The surface this binder covers has two characters. One stretch is rich in acidic side chains, with a histidine and an arginine close by. The other is greasy and aromatic, edged by glycine-rich loop whose backbone is open to hydrogen bonding. The target is an SMI1/KNR4 family protein from Streptomyces, and the binder is an 87-residue minibinder. Every structure and every binding effect described here was computed, and none was measured.

Target sequence: MDYSDFETLLEQVRSTHPFWFEGFEGWRASEGEIADVEANFRVVLPAAYRRFMTTVGGGGFGFLDIFPLGPRQGSVEDFQSVNGEPWWDANFVAFSPVGTGDLWGFMVENGVCLDQVTFLDHETRDVVSENQEFLEFLVSKALQP

Starting binder sequence: EEDREEREERWRERKRERAERSRERMIERLDRIVDALREESERDGEGARERVETFERILKEFRRRYKDPGSSEELNALFIEAASLFD

Folding the sequences together gives this model.
């Protein structure tokens, strides 16, 4: 799915279901913040994720909660604090809490995030592909119940 | 020096902490929906007010239970219902 189609769908969903986005913070990242994160974690983030974070931003996005890229007033966790923990698995970067303590994120190969969203079970450390790239994942998990 | 068991214990502790924060955040989002519905009901009258009172009562019960291991699924179901009620 390309980004303009996603934007069109998002506008339709927000217009039809305003309460799904009640209180959505929309904590947007700057291009500089993206660059700092990529340098600090030595990764290339998925293109669609970067564009989403700069144009829409993190927060309570429909039925998902999406970490802001760095600390924000009112945030408890952010991309940098979660992915920067000393015991963290360097082959994975998380962008969203599942709600159970587990995480949605991207696997990393040779410094490059794979485009498919992956579930990480925090207790067993098992990973399971969602077989969806980032925008399709948002449509299926954030823009519908 | 590798202390794998200590790292795994820390990992499990962080999972529990994250789950608790997720439940607290869901309650905060539900509070915002209830507040918005209450403001709307002040203009719309008895029907909207009754729905708001219903969600307030349910949310109060979930606030009491939010550290309960089973409450996350119930909170998510309540969020879906509350967020959809006035579409």
């Amino acid at each position: 799915m390309d980004y303009s189609d996603f934007e069109t769908l998002l506008e339709q969903v927000r217009s039809t279901h305003p309460f799904w986005f009640e209180g959505f913070e929309g904590w947007r990242a700057s291009e500089g913040e993206i660059a700092d994160v990529e340098a600090n974690f030595r990764v290339v983030l998925p293109a669609a994720y970067r564009r989403f974070m700069t144009t829409v931003g993190g927060g309570g996005f429909g039925f998902l909660d999406i970490f802001p890229l760095g600390p924000r007033q009112g945030s408890v966790e952010d991309f940098q604090s979660v992915n920067g923990e000393p015991w963290w698995d360097a082959n994975f970067v998380a962008f969203s809490p599942v709600g159970t303590g587990d995480l949605w994120g991207f696997m990393v190969e040779n410094g490059v995030c794979l485009d498919q969203v992956t579930f990480l079970d925090h207790e067993t450390r098992d990973v399971v592909s969602e077989n969806q790239e980032f925008l399709e994942f948002l449509v299926s998990k954030a823009l519908q119940p | 020096e590798e202390d794998r068991e200590e790292r795994e214990e820390r990992w499990r502790e962080r999972k529990r902490e994250r789950a608790e924060r997720s439940r607290e955040r869901m309650i905060e989002r539900l509070d915002r929906i209830v507040d918005a519905l209450r403001e709307e009901s002040e203009r719309d009258g008895e029907g909207a007010r009754e729905r708001v009172e219903t969600f307030e009562r349910i949310l109060k019960e979930f606030r009491r239970r939010y550290k309960d291991p089973g409450s996350s699924e119930e909170l998510n179901a309540l969020f879906i219902e509350a967020a959809s009620l006035f579409d």

In the starting model, the binder's helix 1 did most of the work. Its Arg14, Lys15, Arg18, Arg21, Arg25 and Arg32 formed salt bridges with acidic residues of the target, while Ile33, Ala36 and Leu37 lay near the target's Phe19 and Glu22. Helix 3 added Phe79, Ile80 and Ala83 against the target's Phe63, Pro145 and Trp20. Each round below changed the best design so far.

Round 1 was Arg29Phe, in helix 1. The old arginine packed against the target's Gly60, and its side chain hydrogen-bonded to the backbone of Gly60 and Gly62. Relative to the best design so far, the mutation was predicted to weaken association with the target by a large margin, so it was dropped. The model gave no trustworthy placement for Phe29, so the contacts can't settle why. A likely factor is that phenylalanine's side chain can't form the hydrogen bonds arginine made to that loop.

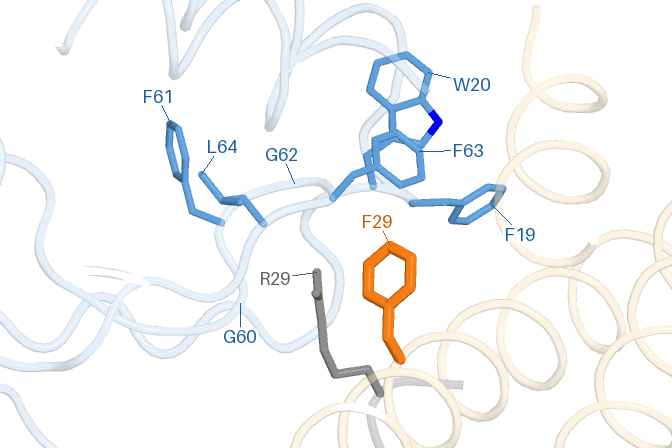
Close-up of Arg29Phe, with the old side chain in gray, the new one in orange and the target's Phe19, Trp20, Gly60, Phe61, Gly62, Phe63 and Leu64 in blue. The close-ups each come from a single predicted structure, whose polar contacts are dashed; the discussion ignores those that don't recur across predictions.

Round 2 was Arg57Phe, in helix 2, where the old arginine had no lasting contact with the target. Taken alone, this variant was predicted to bind more tightly than the best design so far, and it was carried forward. Phe57 now packed against the target's Trp20 and Pro145. Nearby, the binder's Thr54 and Ile58 picked up Phe19, and Ile58 also reached Trp20, although Phe79 and Ile80 lost their contacts with Phe63 and Pro145. The likely gain is an aromatic side chain meeting a greasy patch where a charged one had found nothing to pair with.

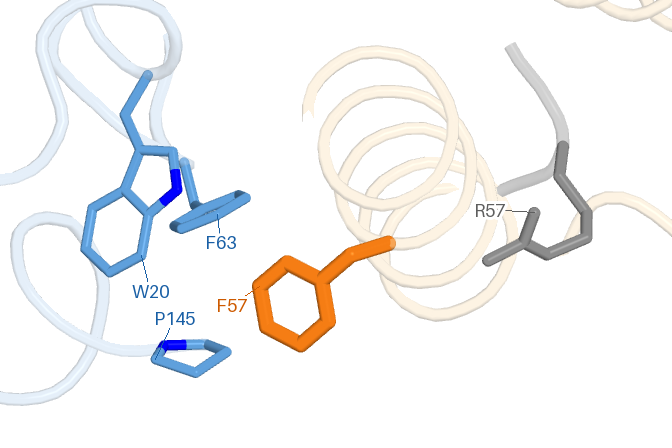
Close-up of Arg57Phe, with the target's Trp20, Phe63 and Pro145.

Round 3 combined Arg25His in helix 1 with Arg49Asp and Glu50Asp in helix 2. Arg25 formed salt bridges with the target's Glu25 and Asp65, while binder residues 49 and 50 touched nothing steadily. Judged against the best design so far, the trio was predicted to confer much poorer binding, and it was set aside. His25 kept a hydrogen bond to Asp65 but lost the link to Glu25, and the two aspartates still made no contact. Histidine is shorter than arginine and mostly uncharged at neutral pH, which may explain part of the drop, but this round can't separate the three mutations.

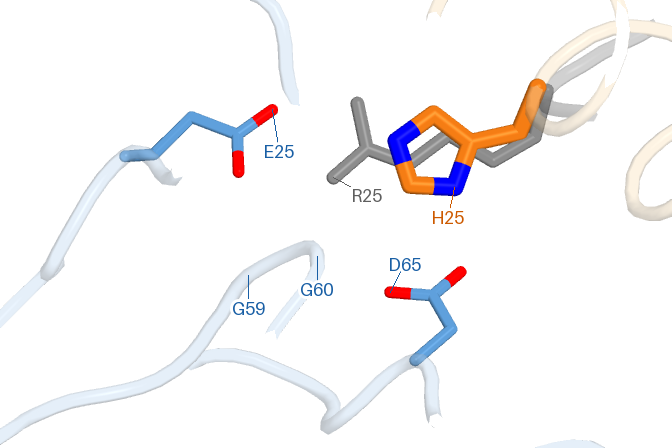
Close-up of Arg25His, with the target's Glu25, Gly59, Gly60 and Asp65.

Round 4 was Thr54Arg alone, in helix 2. The threonine packed against the target's Phe19. With this mutation engineered in, the target was predicted to find the binder a much looser partner, so the best design so far stood. Arg54 made no steady contact, and Phe57 lost its hold on Trp20 and Pro145, while Phe79 regained Phe63. Those losses point the right way, but they look too modest to explain so large a drop.

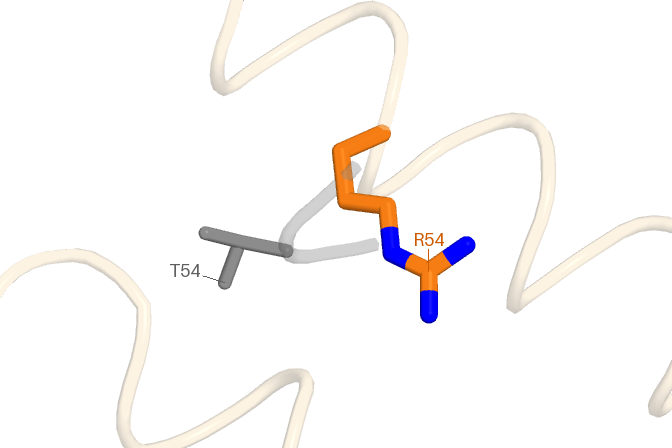
Close-up of Thr54Arg, where no target residue lies close enough to be drawn.

Round 5 combined Arg14Ile in helix 1 with Ile58Val and Glu61His in helix 2. Arg14 formed salt bridges with the target's Glu77 and Glu85 and packed against His122. Ile58 lay against Phe19 and Trp20, and Glu61 against Phe63 and Pro145. The triple variant was predicted to bind less tightly than the best design so far, a plain loss rather than a drastic one, and it went no further. Ile14 still packed against Glu85 and His122 but without any salt bridge, and Val58 and His61 lost their target contacts. Swapping a positive charge for a neutral side chain beside two glutamates probably hurt, though the helix 2 losses may matter as much.

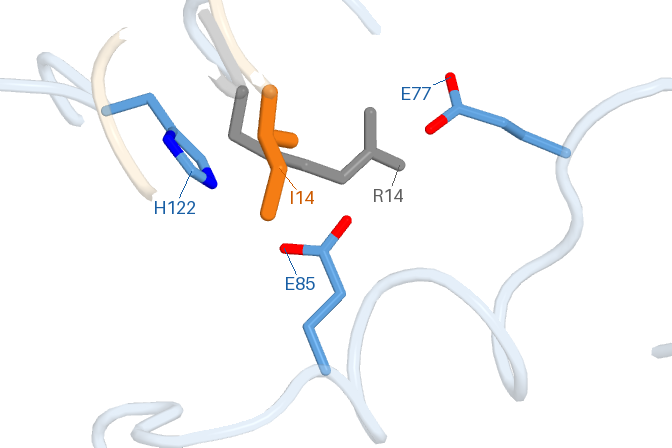
Close-up of Arg14Ile, with the target's Glu77, Glu85 and His122.

Round 6 combined Arg29Phe and Arg32Glu in helix 1 with Tyr66His in helix 2. Arg29 still held the glycine loop, now hydrogen-bonding to the backbone of Gly60, Gly62 and Leu64. Arg32 hydrogen-bonded to the backbone of the target's Gly23 and formed a salt bridge with its Glu25, and Tyr66 packed against Gly99. Relative to the best design so far, this set was predicted to weaken the association greatly, and it was rejected. None of the new side chains had a reliable modelled position. The simplest suspicion is charge, since Glu32 would put a negative group near the target's own Glu25, but Phe29 came along too.

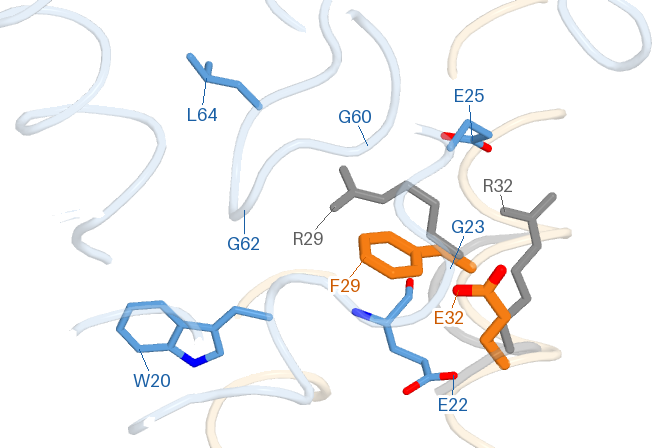
Close-up of Arg29Phe and Arg32Glu, with the target's Trp20, Glu22, Gly23, Glu25, Gly60, Gly62 and Leu64.

Round 7 brought four mutations: Trp11Arg in helix 1, Glu50Asp and Thr54Arg in helix 2, and Ser72Ile in helix 3. Trp11 packed against the target's His122 and Arg125, and its backbone hydrogen-bonded to His122. Thr54 touched Phe19, while Glu50 and Ser72 had no steady contact. Taken together, the four were predicted to bind more tightly than the best design so far, and all were kept. Arg11 still packed against His122 and Arg125, and its side chain hydrogen-bonded to the backbone of Glu123, despite sitting near the like charge of Arg125. Ile72 gained a contact with Gly99, and Phe79 and Ile80 returned to Phe63. Phe57 again lost Trp20 and Pro145, as in round 4, so that loss isn't decisive by itself. Which mutation helped can't be told, though Thr54Arg evidently did less harm in this company.

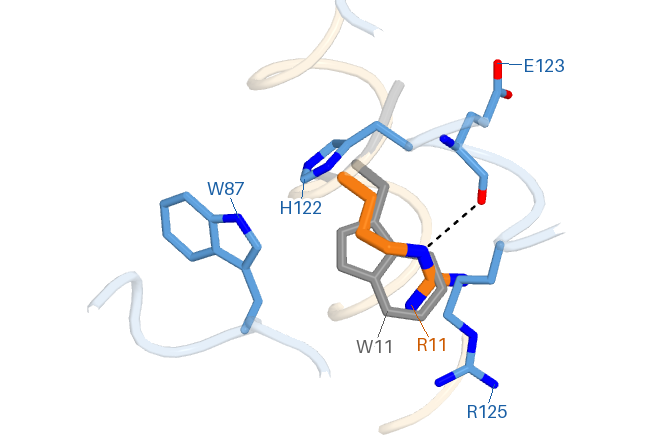
Close-up of Trp11Arg, with the target's Trp87, His122, Glu123 and Arg125.

Round 8 was Ile80Ser, in helix 3. The isoleucine packed against the target's Phe63 and Pro145. Judged against the best design so far, the mutation was predicted to confer much weaker binding, and it was discarded. Ser80 kept Phe63 but lost Pro145. Serine is smaller and more polar, so it probably covers this greasy spot poorly.

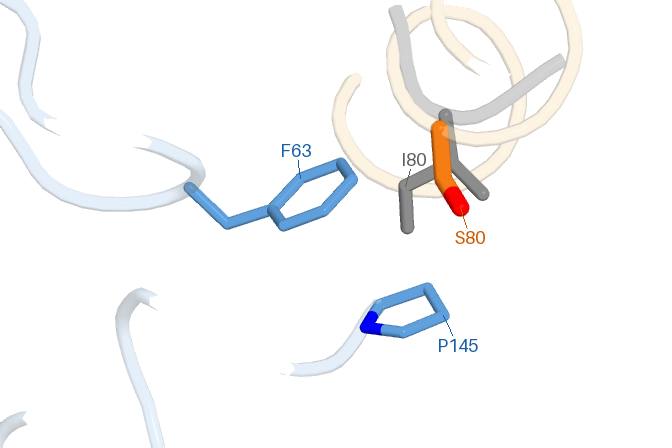
Close-up of Ile80Ser, with the target's Phe63 and Pro145.

Round 9 combined Arg25His and Arg29Ser in helix 1 with Ala83Tyr in helix 3. Arg25 held Glu25 and Asp65, Arg29 packed against Gly60 and hydrogen-bonded to the backbone of Gly62, and Ala83 packed against the target's Trp20 and Phe63. With all three built in, the target was predicted to find a far looser partner, and the design was not adopted. Tyr83 added Phe19 to its contacts, but His25 kept only a hydrogen bond to Asp65 and Ser29 touched nothing steadily. Arg32 also lost its salt bridge with Glu25. The extra aromatic contact probably couldn't make up for the weakened polar ones.

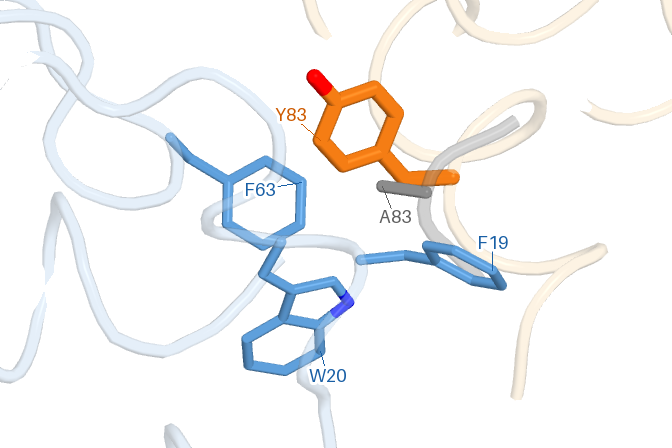
Close-up of Ala83Tyr, with the target's Phe19, Trp20 and Phe63.

Round 10 combined Arg11Trp, Arg18Tyr and Arg21Phe in helix 1 with Asp87Tyr in the C-terminal loop. Arg11 had its His122, Arg125 and Glu123 contacts. Arg18 formed salt bridges with the target's Glu77 and Glu85 and packed against Gly101 and Leu103, Arg21 paired with Glu77 and packed against Val76, and Asp87 hydrogen-bonded to His17 and Trp20. This variant was predicted to bind far less tightly than the best design so far, which was left unchanged. No dependable contacts emerged for the new residues. Removing two positive charges that faced glutamates is a reasonable suspect, but the four mutations can't be separated.

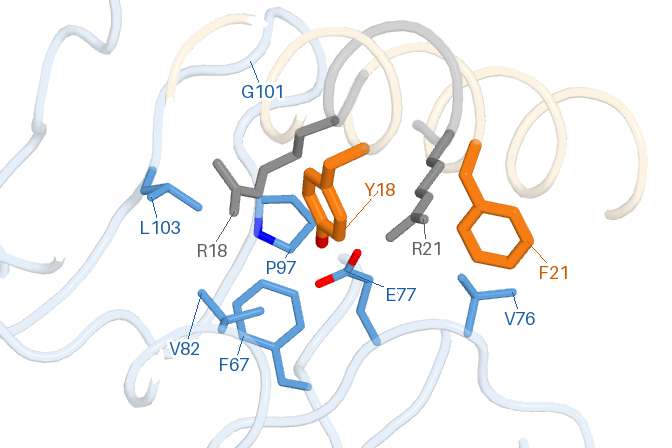
Close-up of Arg18Tyr and Arg21Phe, with the target's Phe67, Val76, Glu77, Val82, Pro97, Gly101 and Leu103.

Round 11 combined Glu1Gly at the N-terminus, Ile33Leu in helix 1 and Glu53Ile in helix 2. Only Ile33 touched the target, packing against Phe19 and Glu22. Relative to the best design so far, the trio was predicted to strengthen the association, and it was carried forward. Leu33 kept the same two contacts, residues 1 and 53 still made none, and Asp87 now packed against His17. These contacts barely changed, so they don't explain the gain.

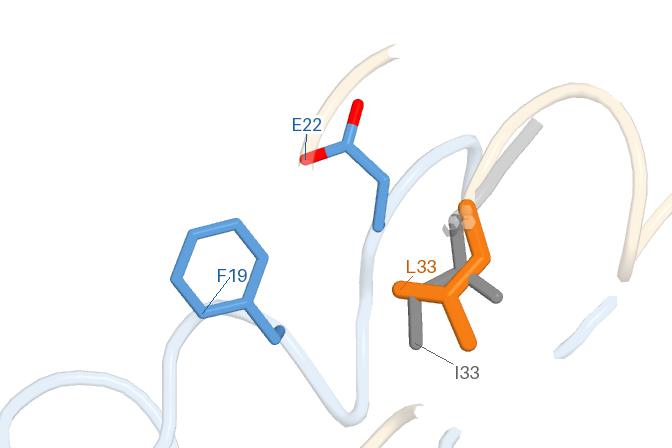
Close-up of Ile33Leu, with the target's Phe19 and Glu22.

Round 12 was Arg25Leu alone, removing the arginine that paired with the target's Glu25 and Asp65. By itself, this variant was predicted to bind far less tightly than the best design so far, and it was dropped. Leu25 only grazed Asp65 and Val76. A neutral, greasy side chain can't answer two acids, which is the likely reason.

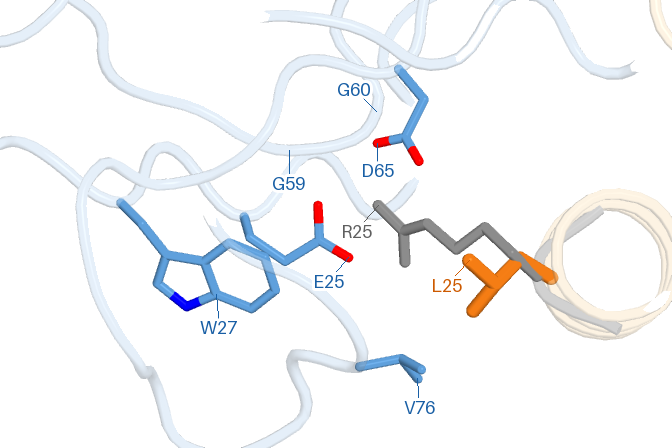
Close-up of Arg25Leu, with the target's Glu25, Trp27, Gly59, Gly60, Asp65 and Val76.

Round 13 was Lys15His, also alone in helix 1. The lysine formed salt bridges with the target's Asp102 and Asp121 and packed against Gly101, Asp102 and His122. Judged against the best design so far, the mutation was predicted to diminish binding severely, and it was turned down. His15 hydrogen-bonded to Asp102 and to the backbone of Thr100, and the binder's Glu8 even gained a salt bridge with Arg125. The likely cost was lysine's full positive charge between two aspartates.

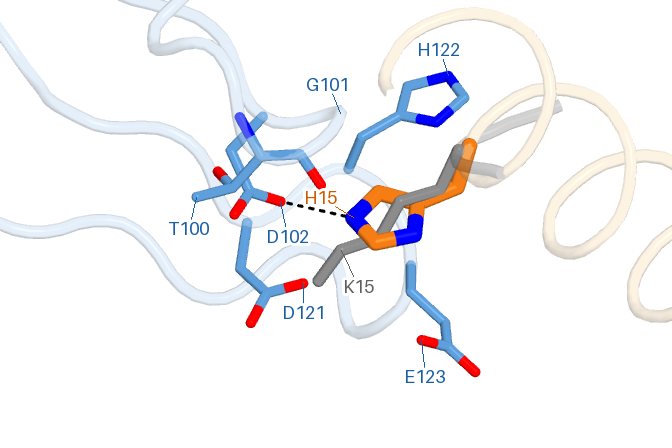
Close-up of Lys15His, with the target's Thr100, Gly101, Asp102, Asp121, His122 and Glu123.

Round 14 combined Lys15Phe, Ala19Arg, Arg25Met and Leu33Arg, all in helix 1. Lys15 and Arg25 held their acidic partners, Ala19 packed against the target's Thr100, and Leu33 against Phe19 and Glu22. With these four in place, the target was predicted to find the binder a much looser partner, and the set was abandoned. Arg33 gained several hydrogen bonds to the target's backbone and Arg19 reached Gly101, yet Phe15 and Met25 formed no salt bridges. Losing both charge pairings probably outweighed the gains.

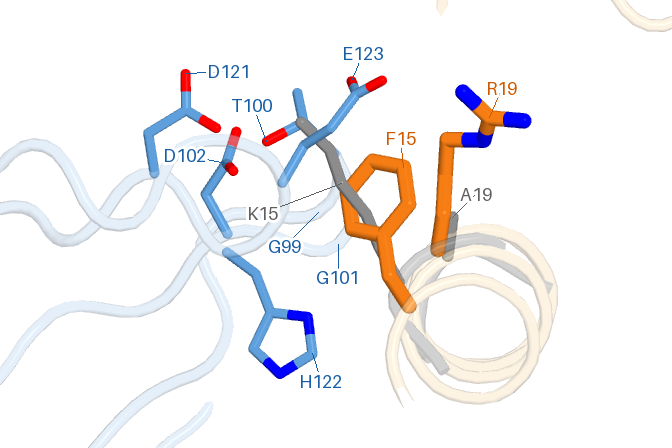
Close-up of Lys15Phe and Ala19Arg, with the target's Gly99, Thr100, Gly101, Asp102, Asp121, His122 and Glu123.

Round 15 combined Lys15Asn and Arg29Ala in helix 1 with Phe79Tyr in helix 3. Lys15 paired with Asp102 and Asp121, Arg29 held the glycine loop, and Phe79 packed against the target's Phe63. The triple variant was predicted to bind far less tightly than the best design so far, and it was not kept. The new side chains could not be placed with confidence. Both helix 1 changes removed a positive charge, which may be the problem, but the blame can't be divided.

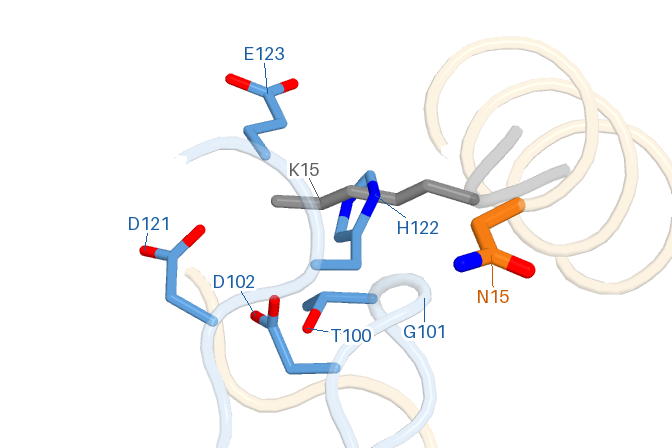
Close-up of Lys15Asn, with the target's Thr100, Gly101, Asp102, Asp121, His122 and Glu123.

Round 16 combined Arg11Gly, Arg14Ile, Lys15Gln and Leu33Tyr, all in helix 1. Arg11 packed against the target's His122 and Arg125, Arg14 paired with Glu77 and Glu85, Lys15 with Asp102 and Asp121, and Leu33 lay on Phe19 and Glu22. Relative to the best design so far, the set was predicted to weaken the association greatly, and it was refused. Gly11 made only marginal contact with Trp87, Ile14 packed against Trp87, and Gln15 kept just His122. Tyr33 held its old contacts and added a hydrogen bond to the backbone of Phe19. The lost salt bridges at 14 and 15 are the likeliest cause.

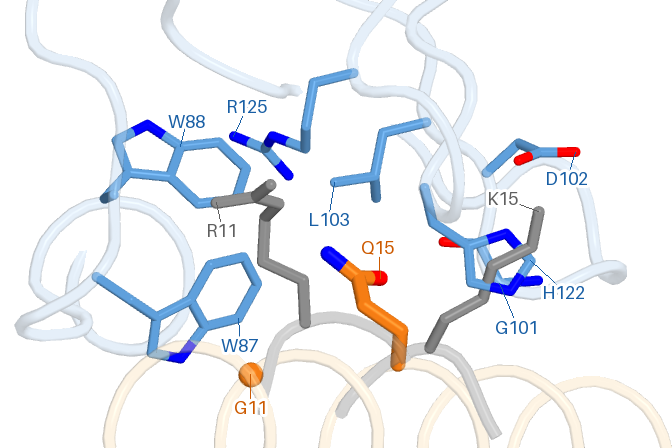
Close-up of Lys15Gln and Arg11Gly, with the target's Trp87, Trp88, Gly101, Asp102, Leu103, His122 and Arg125.

Round 17 combined Arg11Leu, Lys15Tyr, Arg21Glu and Arg29Leu, again all in helix 1. The old residues made the contacts already described, including Arg21's salt bridge with the target's Glu77. Taken as a set, they were predicted to bind far less tightly than the best design so far, and they were left out. No contacts could be read with confidence. Charge again offers a plausible reason, since Glu21 would face Glu77 with a like charge and Tyr15 can't replace lysine's salt bridges.

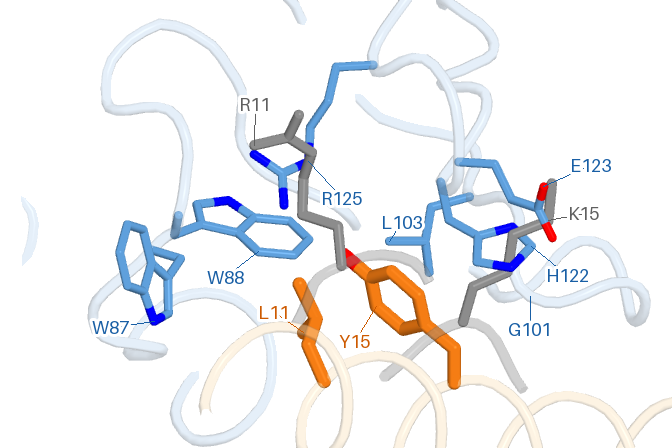
Close-up of Lys15Tyr and Arg11Leu, with the target's Trp87, Trp88, Gly101, Leu103, His122, Glu123 and Arg125.

The overall best was therefore the design from round 11, carrying the mutations kept in rounds 2, 7 and 11. It was predicted to bind far better than the starting design.

Final binder sequence: GEDREEREERRRERKRERAERSRERMIERLDRLVDALREESERDGEGARDRVIRFEFILKEFRRRYKDPGSIEELNALFIEAASLFD

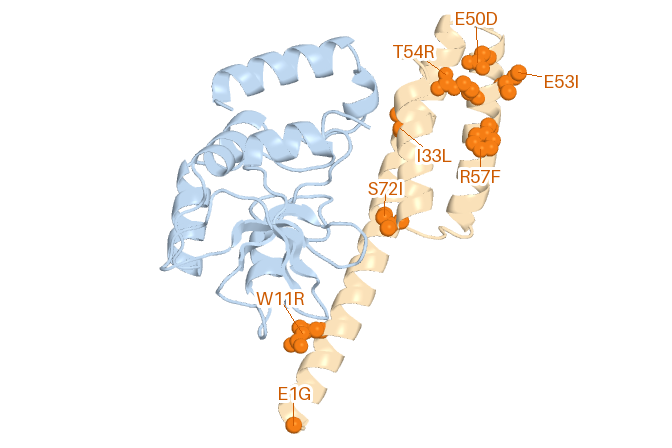
The whole final complex, with the target in pale blue, the binder in pale orange and the side chains that differ from the start as orange spheres.

So what does this target want from a binder? The predictions favor a helix that presents positive charge to its acidic stretch. Arg25 and Lys15 have the clearest support, because single mutations there (Arg25Leu, Lys15His) were each predicted to be very costly, and every other replacement tried at either position came in a losing set. Arg14, Arg18, Arg21 and Arg32 fit the same pattern, but only from grouped mutations. Arg29 is best kept as a long side chain that can hydrogen-bond to the glycine loop: phenylalanine alone failed in the starting design, and serine, alanine and leucine failed in company.

On the greasy side, the predictions favor a nonpolar side chain at 80, where serine alone did badly. Phenylalanine at 57 helped when introduced, although its modelled contacts didn't persist in later designs. Leucine at 33 and arginine at 11 came with favorable sets, so their own contributions remain unproven. Position 54 depends on context, since arginine there looked poor alone but acceptable in a group. What to avoid, on these predictions, is trading a salt-bridging arginine or lysine for a neutral or acidic residue, even when the newcomer finds some other contact, and putting a small polar side chain against Phe63 and Pro145.